# Mutating a nanobody against an Acetobacteraceae response regulator

Target sequence: MLNGKRILVVEDEFVVSMMLEDVLTDAGAMVLGPAVSVRDALGLLDVAMLDGGVSAAVLDLRLGRENGIVVADALRKCGVPYVFTTGLGEFAELEQHEDAPVLAKPYSLRGLMQTLEKLLLDGNRFVMSPDDARQTKVPETH

Starting nanobody (VHH): QVQLQESGGGLVQAGGSLRLSCAASGSDSIIDMMGWYRQAPGKQREFVAISKDDETDYAGSVKGRFTISRDNAKNTVYLQMNSLEPEDTAVYYCNVWEGGFRYWGQGTQVTVSA

Predicted structure:
């Protein structure tokens, strides 16, 4: 359950973004976005961090021709935990974000919800400041 | 908690072959992705190969020489390394993803002599 959580969704495919919004809203979350581009995502993040914060983000690594890594960098700087959704051909791009959870497409919405719930429970352990990120071991599991 | 057991590393001459194995245990859920990373002395860890179902992908530096495969009944991933070069010398790490979260093996040393 995600009651009271503010979830940034960064996804440029319309059908996927609508399905994410529906499932997250049904779970009690407030959906920020969906953002369809890096520019949209960074703008929403800036505004939300001044007004209510962001609990976690769901981030598609490929946004049309853009790379979502820039958004992941910003999320990490803000202390916002995130989960990537990505295709297999994009895994080399995740080197600087090795500690973030990843769901490879095609993923189930149930799997995404479970990942988000675990991420929010232990969020501080999965997303660290840039100074600490490379020394963090695999996060504790319940 | 997922536990990873790597094997198959060792010393080999350039042009030779090795096969790495990594068995995952301690998971009651499906292991989604399995893969390999490596870290050469003094360098950052780098992606080598990844497998999900029947799809695979490789780093450009190993494509055509390395083949990833898996045995889902045993939760085991393999890396067949052919035409080895001294530049392939590294500690090779197994990865698995369960529930979106990545787990790392302890690593196995591969040394390729000229």
């Amino acid at each position: 359950m995600l009651n009271g959580k503010r979830i940034l969704v960064v996804e440029d495919e319309f059908v996927v973004s609508m399905m994410l919004e529906d499932v997250l809203t049904d779970a009690g979350a407030m959906v920020l976005g969906p953002a369809v581009s890096v520019r949209d995502a960074l703008g929403l993040l800036d505004v939300a961090m001044l007004d209510g914060g962001v609990s976690a983000a769901v981030l598609d690594l490929r946004l049309g021709r853009e790379n979502g890594i820039v958004v992941a960098d910003a999320l990490r700087k803000c202390g916002v935990p995130y989960v990537f959704t990505t295709g297999l051909g994009e895994f080399a791009e995740l080197e600087q974000h090795e500690d973030a959870p990843v769901l490879a497409k095609p993923y189930s919405l149930r799997g995404l919800m479970q990942t988000l719930e675990k991420l929010l429970l232990d969020g501080n352990r999965f997303v660290m400041s840039p100074d600490d990120a490379r020394q963090t071991k695999v996060p504790e599991t319940h | 908690q997922v536990q990873l057991q790597e094997s198959g590393g060792g010393l080999v001459q350039a042009g030779g072959s090795l096969r790495l194995s990594c068995a995952a245990s301690g998971s009651d859920s499906i292991i989604d992705m399995m893969g390999w990373y490596r870290q050469a002395p003094g360098k950052q860890r780098e992606f080598v190969a990844i497998s999900k179902d029947d799809e695979t992908d490789y780093a450009g530096s190993v494509k055509g020489r390395f083949t990833i495969s898996r045995d889902n009944a045993k939760n085991t991933v393999y890396l067949q390394m052919n035409s080895l070069e001294p530049e392939d010398t590294a500690v090779y790490y197994c990865n698995v993803w369960e529930g979106g979260f990545r787990y790392w093996g302890q690593g196995t040393q591969v040394t390729v002599s000229a």

The target is a response regulator from Acetobacteraceae, or possibly one domain of it. The site spans a helical patch around L88 and F91, a loop bearing E98 and P101, a strand from V102 to A104, and a helix carrying Q114, T115, K118 and L119. Both chains are numbered sequentially, with no antibody numbering scheme.

In the starting binder, M33 of CDR1, framework F47, I50 of CDR2 and W97 of CDR3 surround target F91. CDR3 also hydrogen-bonds to the target's strand and lays F101 against the adjacent helix, while binder R45 forms a salt bridge with target E98.

All structures and outcomes here come from a predictive model, and real binding may differ. Each round mutates the parent sequence, the best design so far, and is compared with it.

## Round 1: W97F and G99L

With W97F and G99L in CDR3, the design ranks better and becomes the parent sequence. Binder F97 keeps the tryptophan's contact with target F91 and adds V102. Binder L99 retains the backbone hydrogen bond to target T115, and its side chain reaches Q114. Elsewhere, binder R102 gains a hydrogen bond to the backbone of target E98, while some contact with target L88 and T115 is lost. Better filling of the surface may explain the gain, but the two mutations cannot be separated.

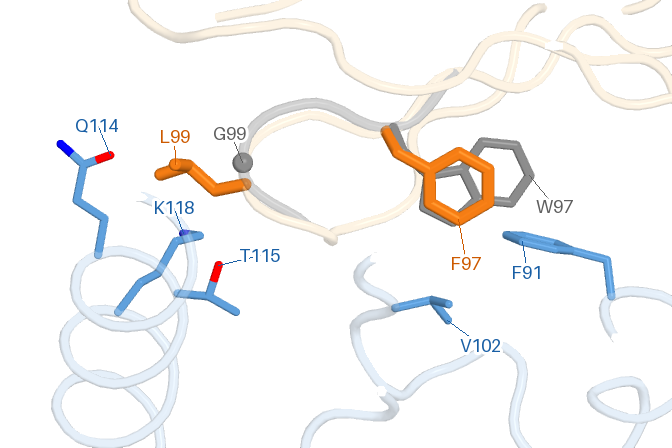
G99L and W97F are shown near target F91, V102, Q114 and T115, with old side chains gray, new ones orange and target residues blue. The close-ups each come from a single predicted structure, whose polar contacts are dashed; the discussion ignores those that don't recur across predictions.

## Round 2: K52S, D57Q and G100S

K52S and D57Q in CDR2, combined with G100S in CDR3, rank worse. Binder K52 lies along target L88 and A104, whereas serine only grazes L88. Binder Q57 sits closer to target L88 and G89 than the aspartate does. Binder S100 keeps the backbone bond to target V102, contacts P101 through L103 and hydrogen-bonds to T115. Losing the lysine's long aliphatic stem may outweigh these additions.

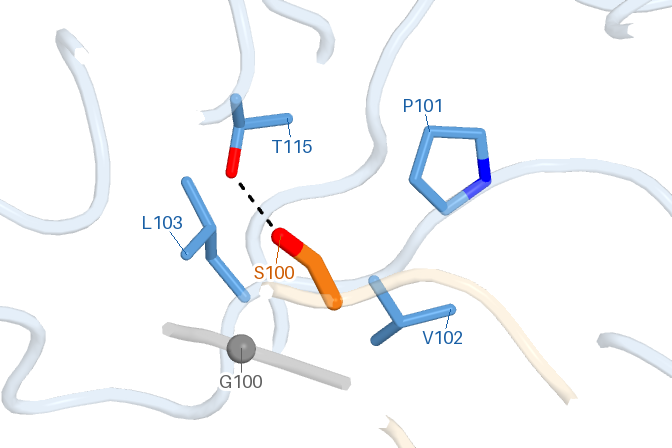
G100S is drawn with target P101, V102, L103 and T115.

## Round 3: D57W and R102S

The pair D57W and R102S also ranks lower. Binder W57 turns a marginal contact with target L88 and G89 into a fuller one. In CDR3, S102 still hydrogen-bonds to the backbone of target E98 but lacks the arginine's side-chain packing there. Giving up a positive charge beside a glutamate is a plausible cost, though the tryptophan may also contribute.

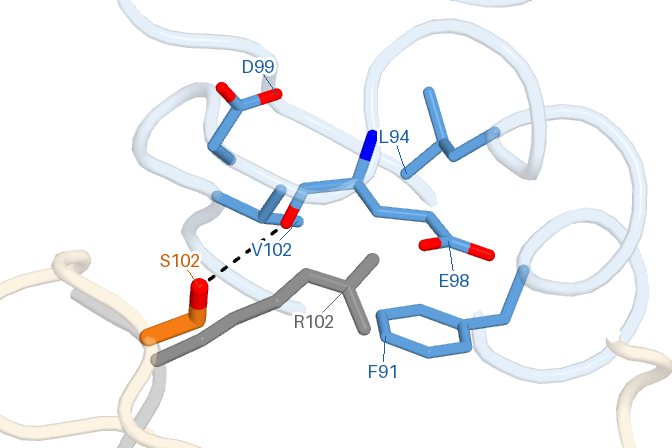
R102S appears among target F91, L94, E98 and V102.

## Round 4: T56L, D57F and F97Y

By the model, T56L, D57F and F97Y make binding less likely. In CDR2, L56 remains as peripheral to target L88 as the threonine, while F57 settles against L88 and G89. Binder Y97 keeps target F91 and V102 as neighbours. New hydrogen bonds link binder Q44 to target Q96, and binder R102 to the backbone of target H97 and A100. The contacts do not explain the decline, although a hydroxyl may suit the nonpolar surroundings of position 97 poorly.

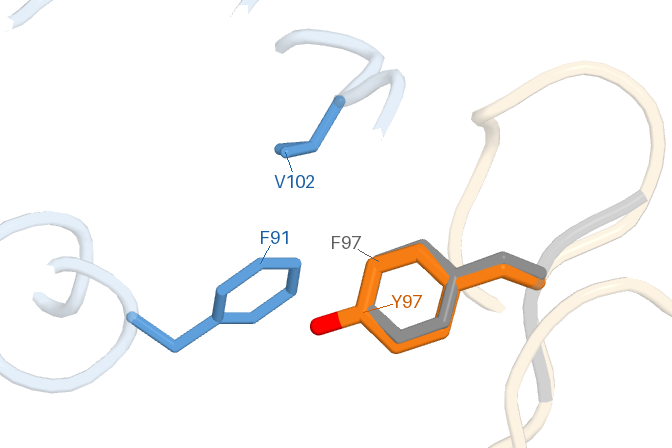
F97Y is shown beside target F91 and V102.

## Round 5: L99N and G100H

Introducing L99N and G100H into CDR3 yields a design that ranks worse. Binder N99 loses both the contact with target Q114 and the backbone bond to T115. Binder H100 preserves the backbone pairing with target V102 and reaches L103 and G111, and binder F101 regains target T115. The loosened hold of position 99 on the helix is a possible cause.

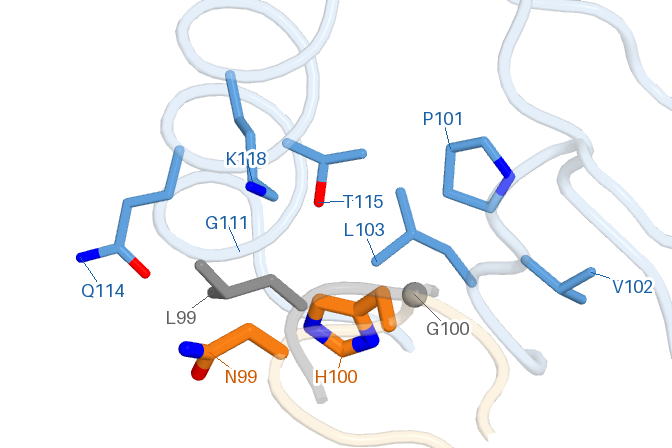
G100H and L99N are drawn with target V102, L103, G111, Q114 and T115.

## Round 6: I50T and R102I

I50T with R102I ranks far worse, and the model cannot place the binder reliably. In the parent sequence, binder I50 rests on target L88 and F91, and binder R102 engages target E98. Threonine offers less hydrophobic surface to the first patch, and isoleucine offers no charge to the second. Either could be responsible.

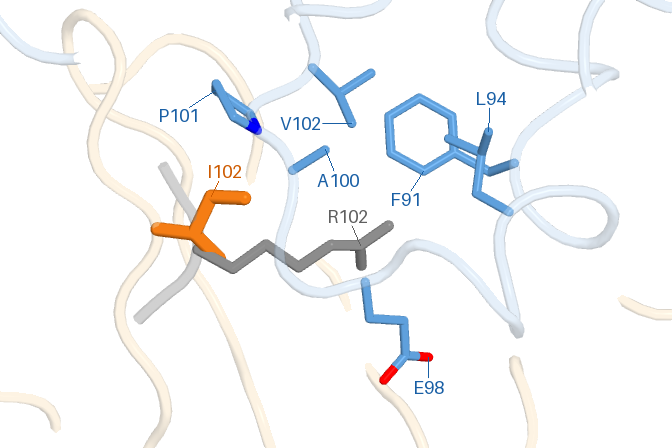
R102I is overlaid on the parent sequence's pose near target F91, L94 and E98.

## Round 7: E55V, L99R and F101Y

The variant carrying E55V, L99R and F101Y ranks far lower, again without a dependable binding pose. In the parent sequence, E55 of CDR2 only brushes target L88 and K105, binder L99 meets target Q114 and T115, and binder F101 lies against target P101, K118 and L119. Arginine could bring a like charge near target K118, and tyrosine adds a polar group to a largely nonpolar contact, but both explanations are tentative.

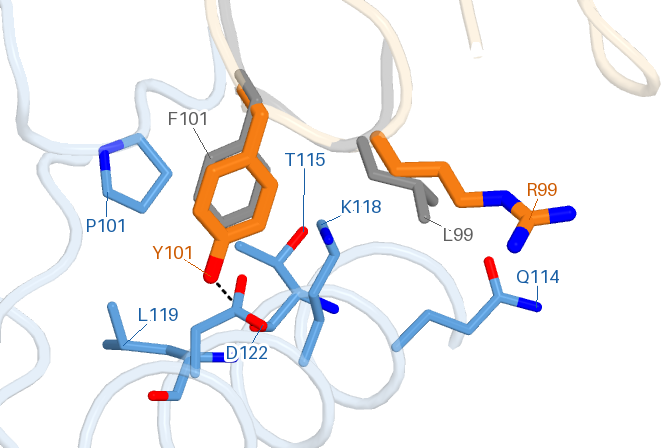
F101Y and L99R appear with target P101, Q114, T115, K118 and L119.

## Round 8: I30P and Y103V

I30P in CDR1 and Y103V in CDR3 rank higher, and both pass into the parent sequence. Neither new residue makes lasting contact with the target, and the tyrosine's faint contact with target K118 disappears. The only gain is closer contact between binder D57 and target L88. The benefit may be indirect, perhaps through proline restricting the shape of CDR1.

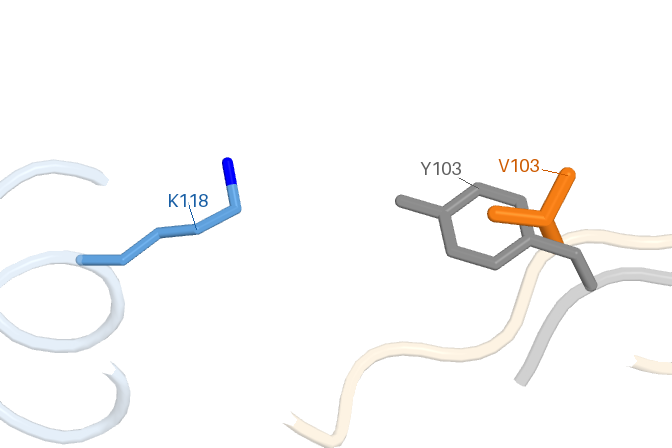
Y103V is shown with target K118.

## Round 9: D57Q and F101D

After D57Q and F101D, the design is predicted to be much less likely to bind. Binder Q57 contacts target L88 and G89 just as the aspartate does. Binder D101 forms a salt bridge with target K118 but abandons P101 and L119. New contacts from binder M33 to target L88 and binder Y37 to target F91 do not compensate. An exposed ion pair is probably a poor substitute for the phenyl ring's hydrophobic packing.

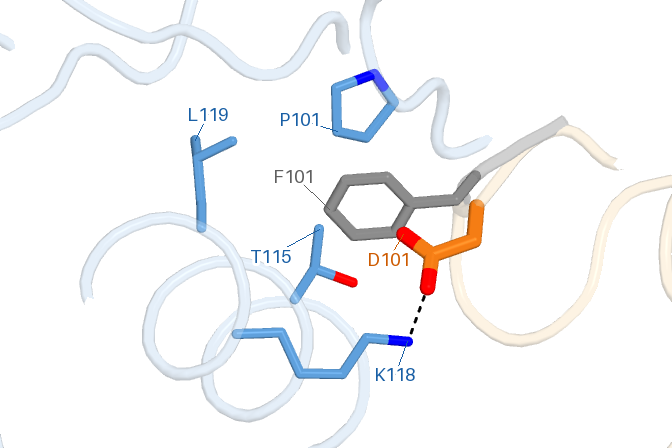
F101D is drawn among target P101, T115, K118 and L119.

## Round 10: E55F and F97L

Together, E55F and F97L rank far worse. Binder F55 gains contact with target L88, but binder L97 keeps only F91 and loses V102. Binder M33 also leaves target V102 and A104, and binder I50 leaves L88. Binder F47 reaches target E95, while binder E46 comes close to that same negative charge. The pattern suggests that the hydrophobic centre loosens, possibly because leucine fills it less well than a flat ring.

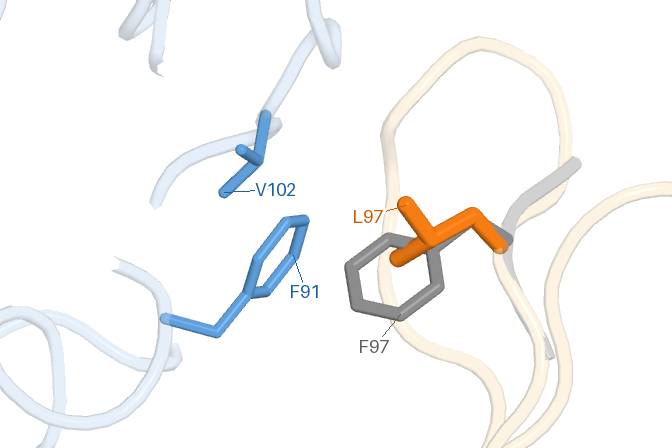
F97L appears beside target F91 and V102.

## Round 11: M33L, I50L and G100R

The combination of M33L, I50L and G100R ranks far lower and leaves the binding geometry uncertain. In the parent sequence, binder M33 covers target F91, V102 and A104, binder I50 covers L88 and F91, and binder G100 pairs with the backbone of V102. The leucines preserve hydrophobicity but alter shape, while arginine adds bulk and charge beside the target's strand. No single mutation can be blamed.

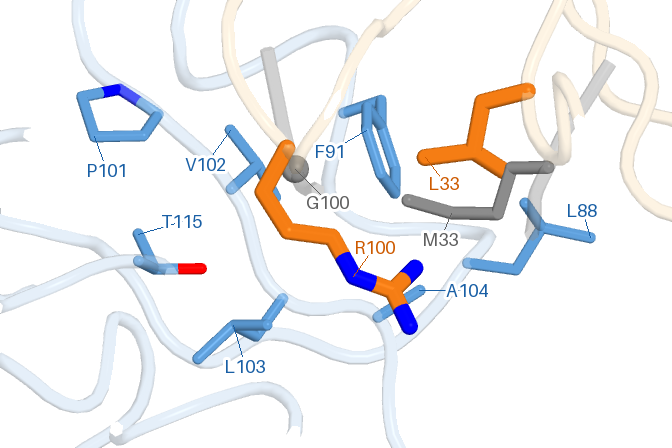
G100R and M33L are shown with target L88, F91, V102, L103 and A104.

## Round 12: I50R and K52N

Placing I50R and K52N in CDR2 gives a design that ranks far worse. The binder shifts on the target. Its R50 still reaches target L88 and F91, but N52 scarcely meets L88 and loses the lysine's contacts with A104 and P106. Binder F47 comes away from target F91 and A92, and binder M33 trades target V102 for L88. A charge on the hydrophobic patch and a shortened side chain at 52 may both matter.

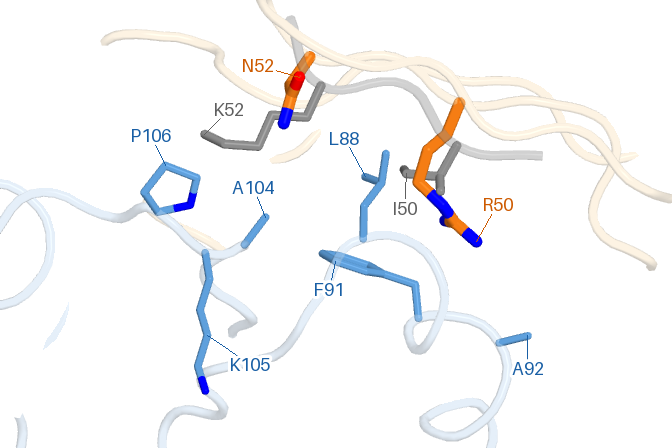
I50R and K52N are drawn near target L88, F91, A92, A104 and P106.

## Round 13: D28E, M33L and D57S

With D28E, M33L and D57S, the design ranks better, and all three are carried forward. Position 28 in CDR1 makes no stable target contact before or after. Binder L33 keeps target F91 and A104 but releases V102. Binder S57 gives up target G89 and hydrogen-bonds to the backbone of L88, a plausible advantage of a short hydroxyl side chain. Binder E55 now rests on target L88, and binder L99 reaches K118. Leucine is evidently tolerated at 33 here, so round 11 more likely reflects the other mutations or their combination.

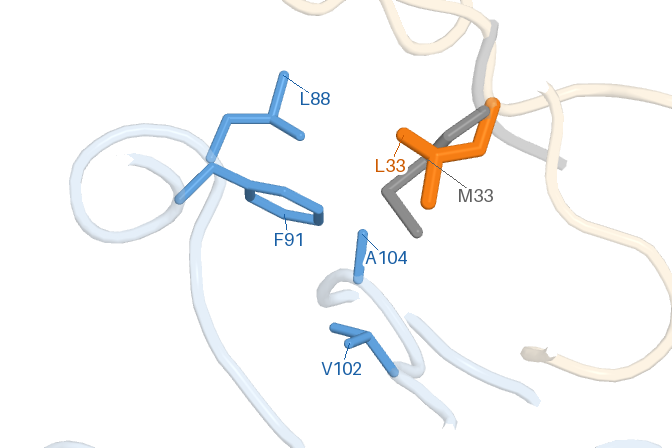
M33L appears with target L88, F91, V102 and A104.

## Round 14: E28I and L33E

E28I and L33E in CDR1 rank far lower, with no trustworthy pose. Position 28 has no steady target contact in the parent sequence, whereas binder L33 lies against target F91 and A104. Burying a carboxylate on that nonpolar surface is the likelier problem.

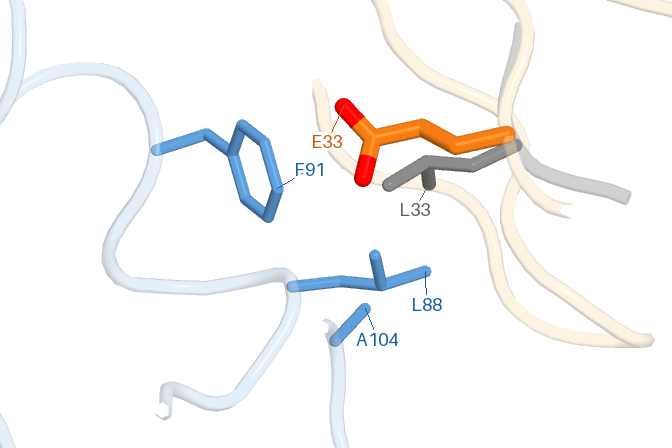
L33E is overlaid on the parent sequence's pose beside target L88, F91 and A104.

## Round 15: L33Y and L99H

The model rates L33Y with L99H as much less likely to bind. Binder Y33 keeps target A104 and hydrogen-bonds to the backbone of V102, but loses F91. Binder H99 retains its backbone bond to target T115 and its contact with K118, but loses Q114. Binder E46 again approaches target E95, while binder R102 bonds to the backbone of target A100. The added hydrogen bonds apparently do not offset the lost packing and the possible repulsion.

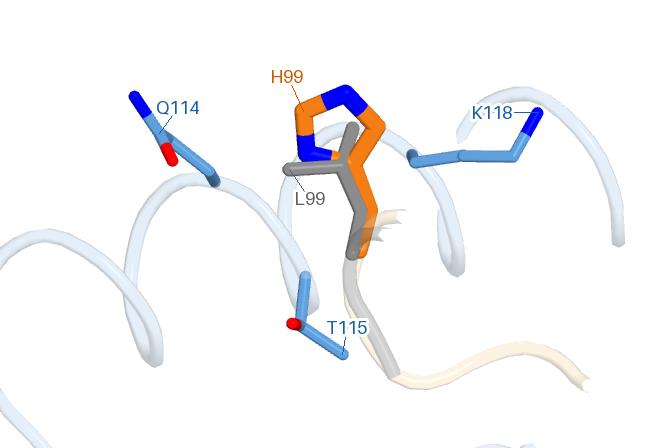
L99H is shown with target Q114, T115 and K118.

## The final design

The best design comes from round 13 and carries D28E, I30P, M33L, D57S, W97F, G99L and Y103V. It ranks far better than the starting nanobody, and its interface is predicted with confidence.

Final sequence: QVQLQESGGGLVQAGGSLRLSCAASGSESPIDLMGWYRQAPGKQREFVAISKDDETSYAGSVKGRFTISRDNAKNTVYLQMNSLEPEDTAVYYCNVFELGFRVWGQGTQVTVSA

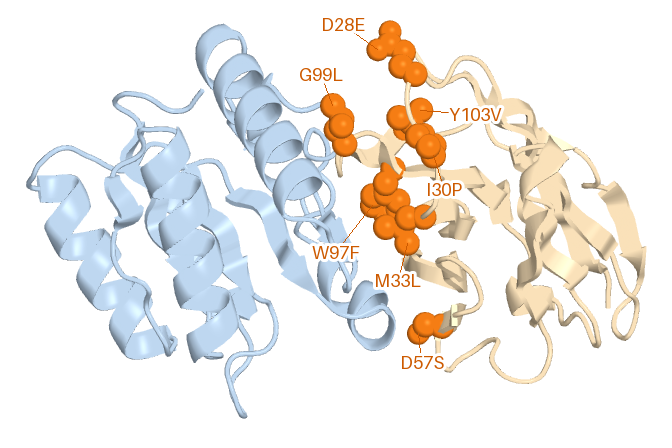
The final complex shows the target in pale blue and the binder in pale orange, with side chains that differ from the start as orange spheres.

## What the target wants from a binder

The predictions favor a hydrophobic cluster around target F91, formed by leucine or methionine at binder position 33, phenylalanine at 47 and 97, and isoleucine at 50. Beside it, they favor the long binder K52 across target L88 and A104, and serine at 57 bonding to the L88 backbone.

In CDR3, the preferred arrangement has L99 against the target's Q114–K118 helix, G100 paired with the backbone of target V102, and F101 covering target P101, K118 and L119. Binder R45, R102 and W104 gather around target E98, where the arginines supply complementary charge.

Because every round combines mutations, these preferences are inferences. The predictions argue against charged residues at binder positions 33, 50 and 101, shortening K52 or R102, enlarging 57 or 100, and replacing L99 with a polar residue. Additional hydrogen bonds or salt bridges do not rescue the variants that give up hydrophobic packing.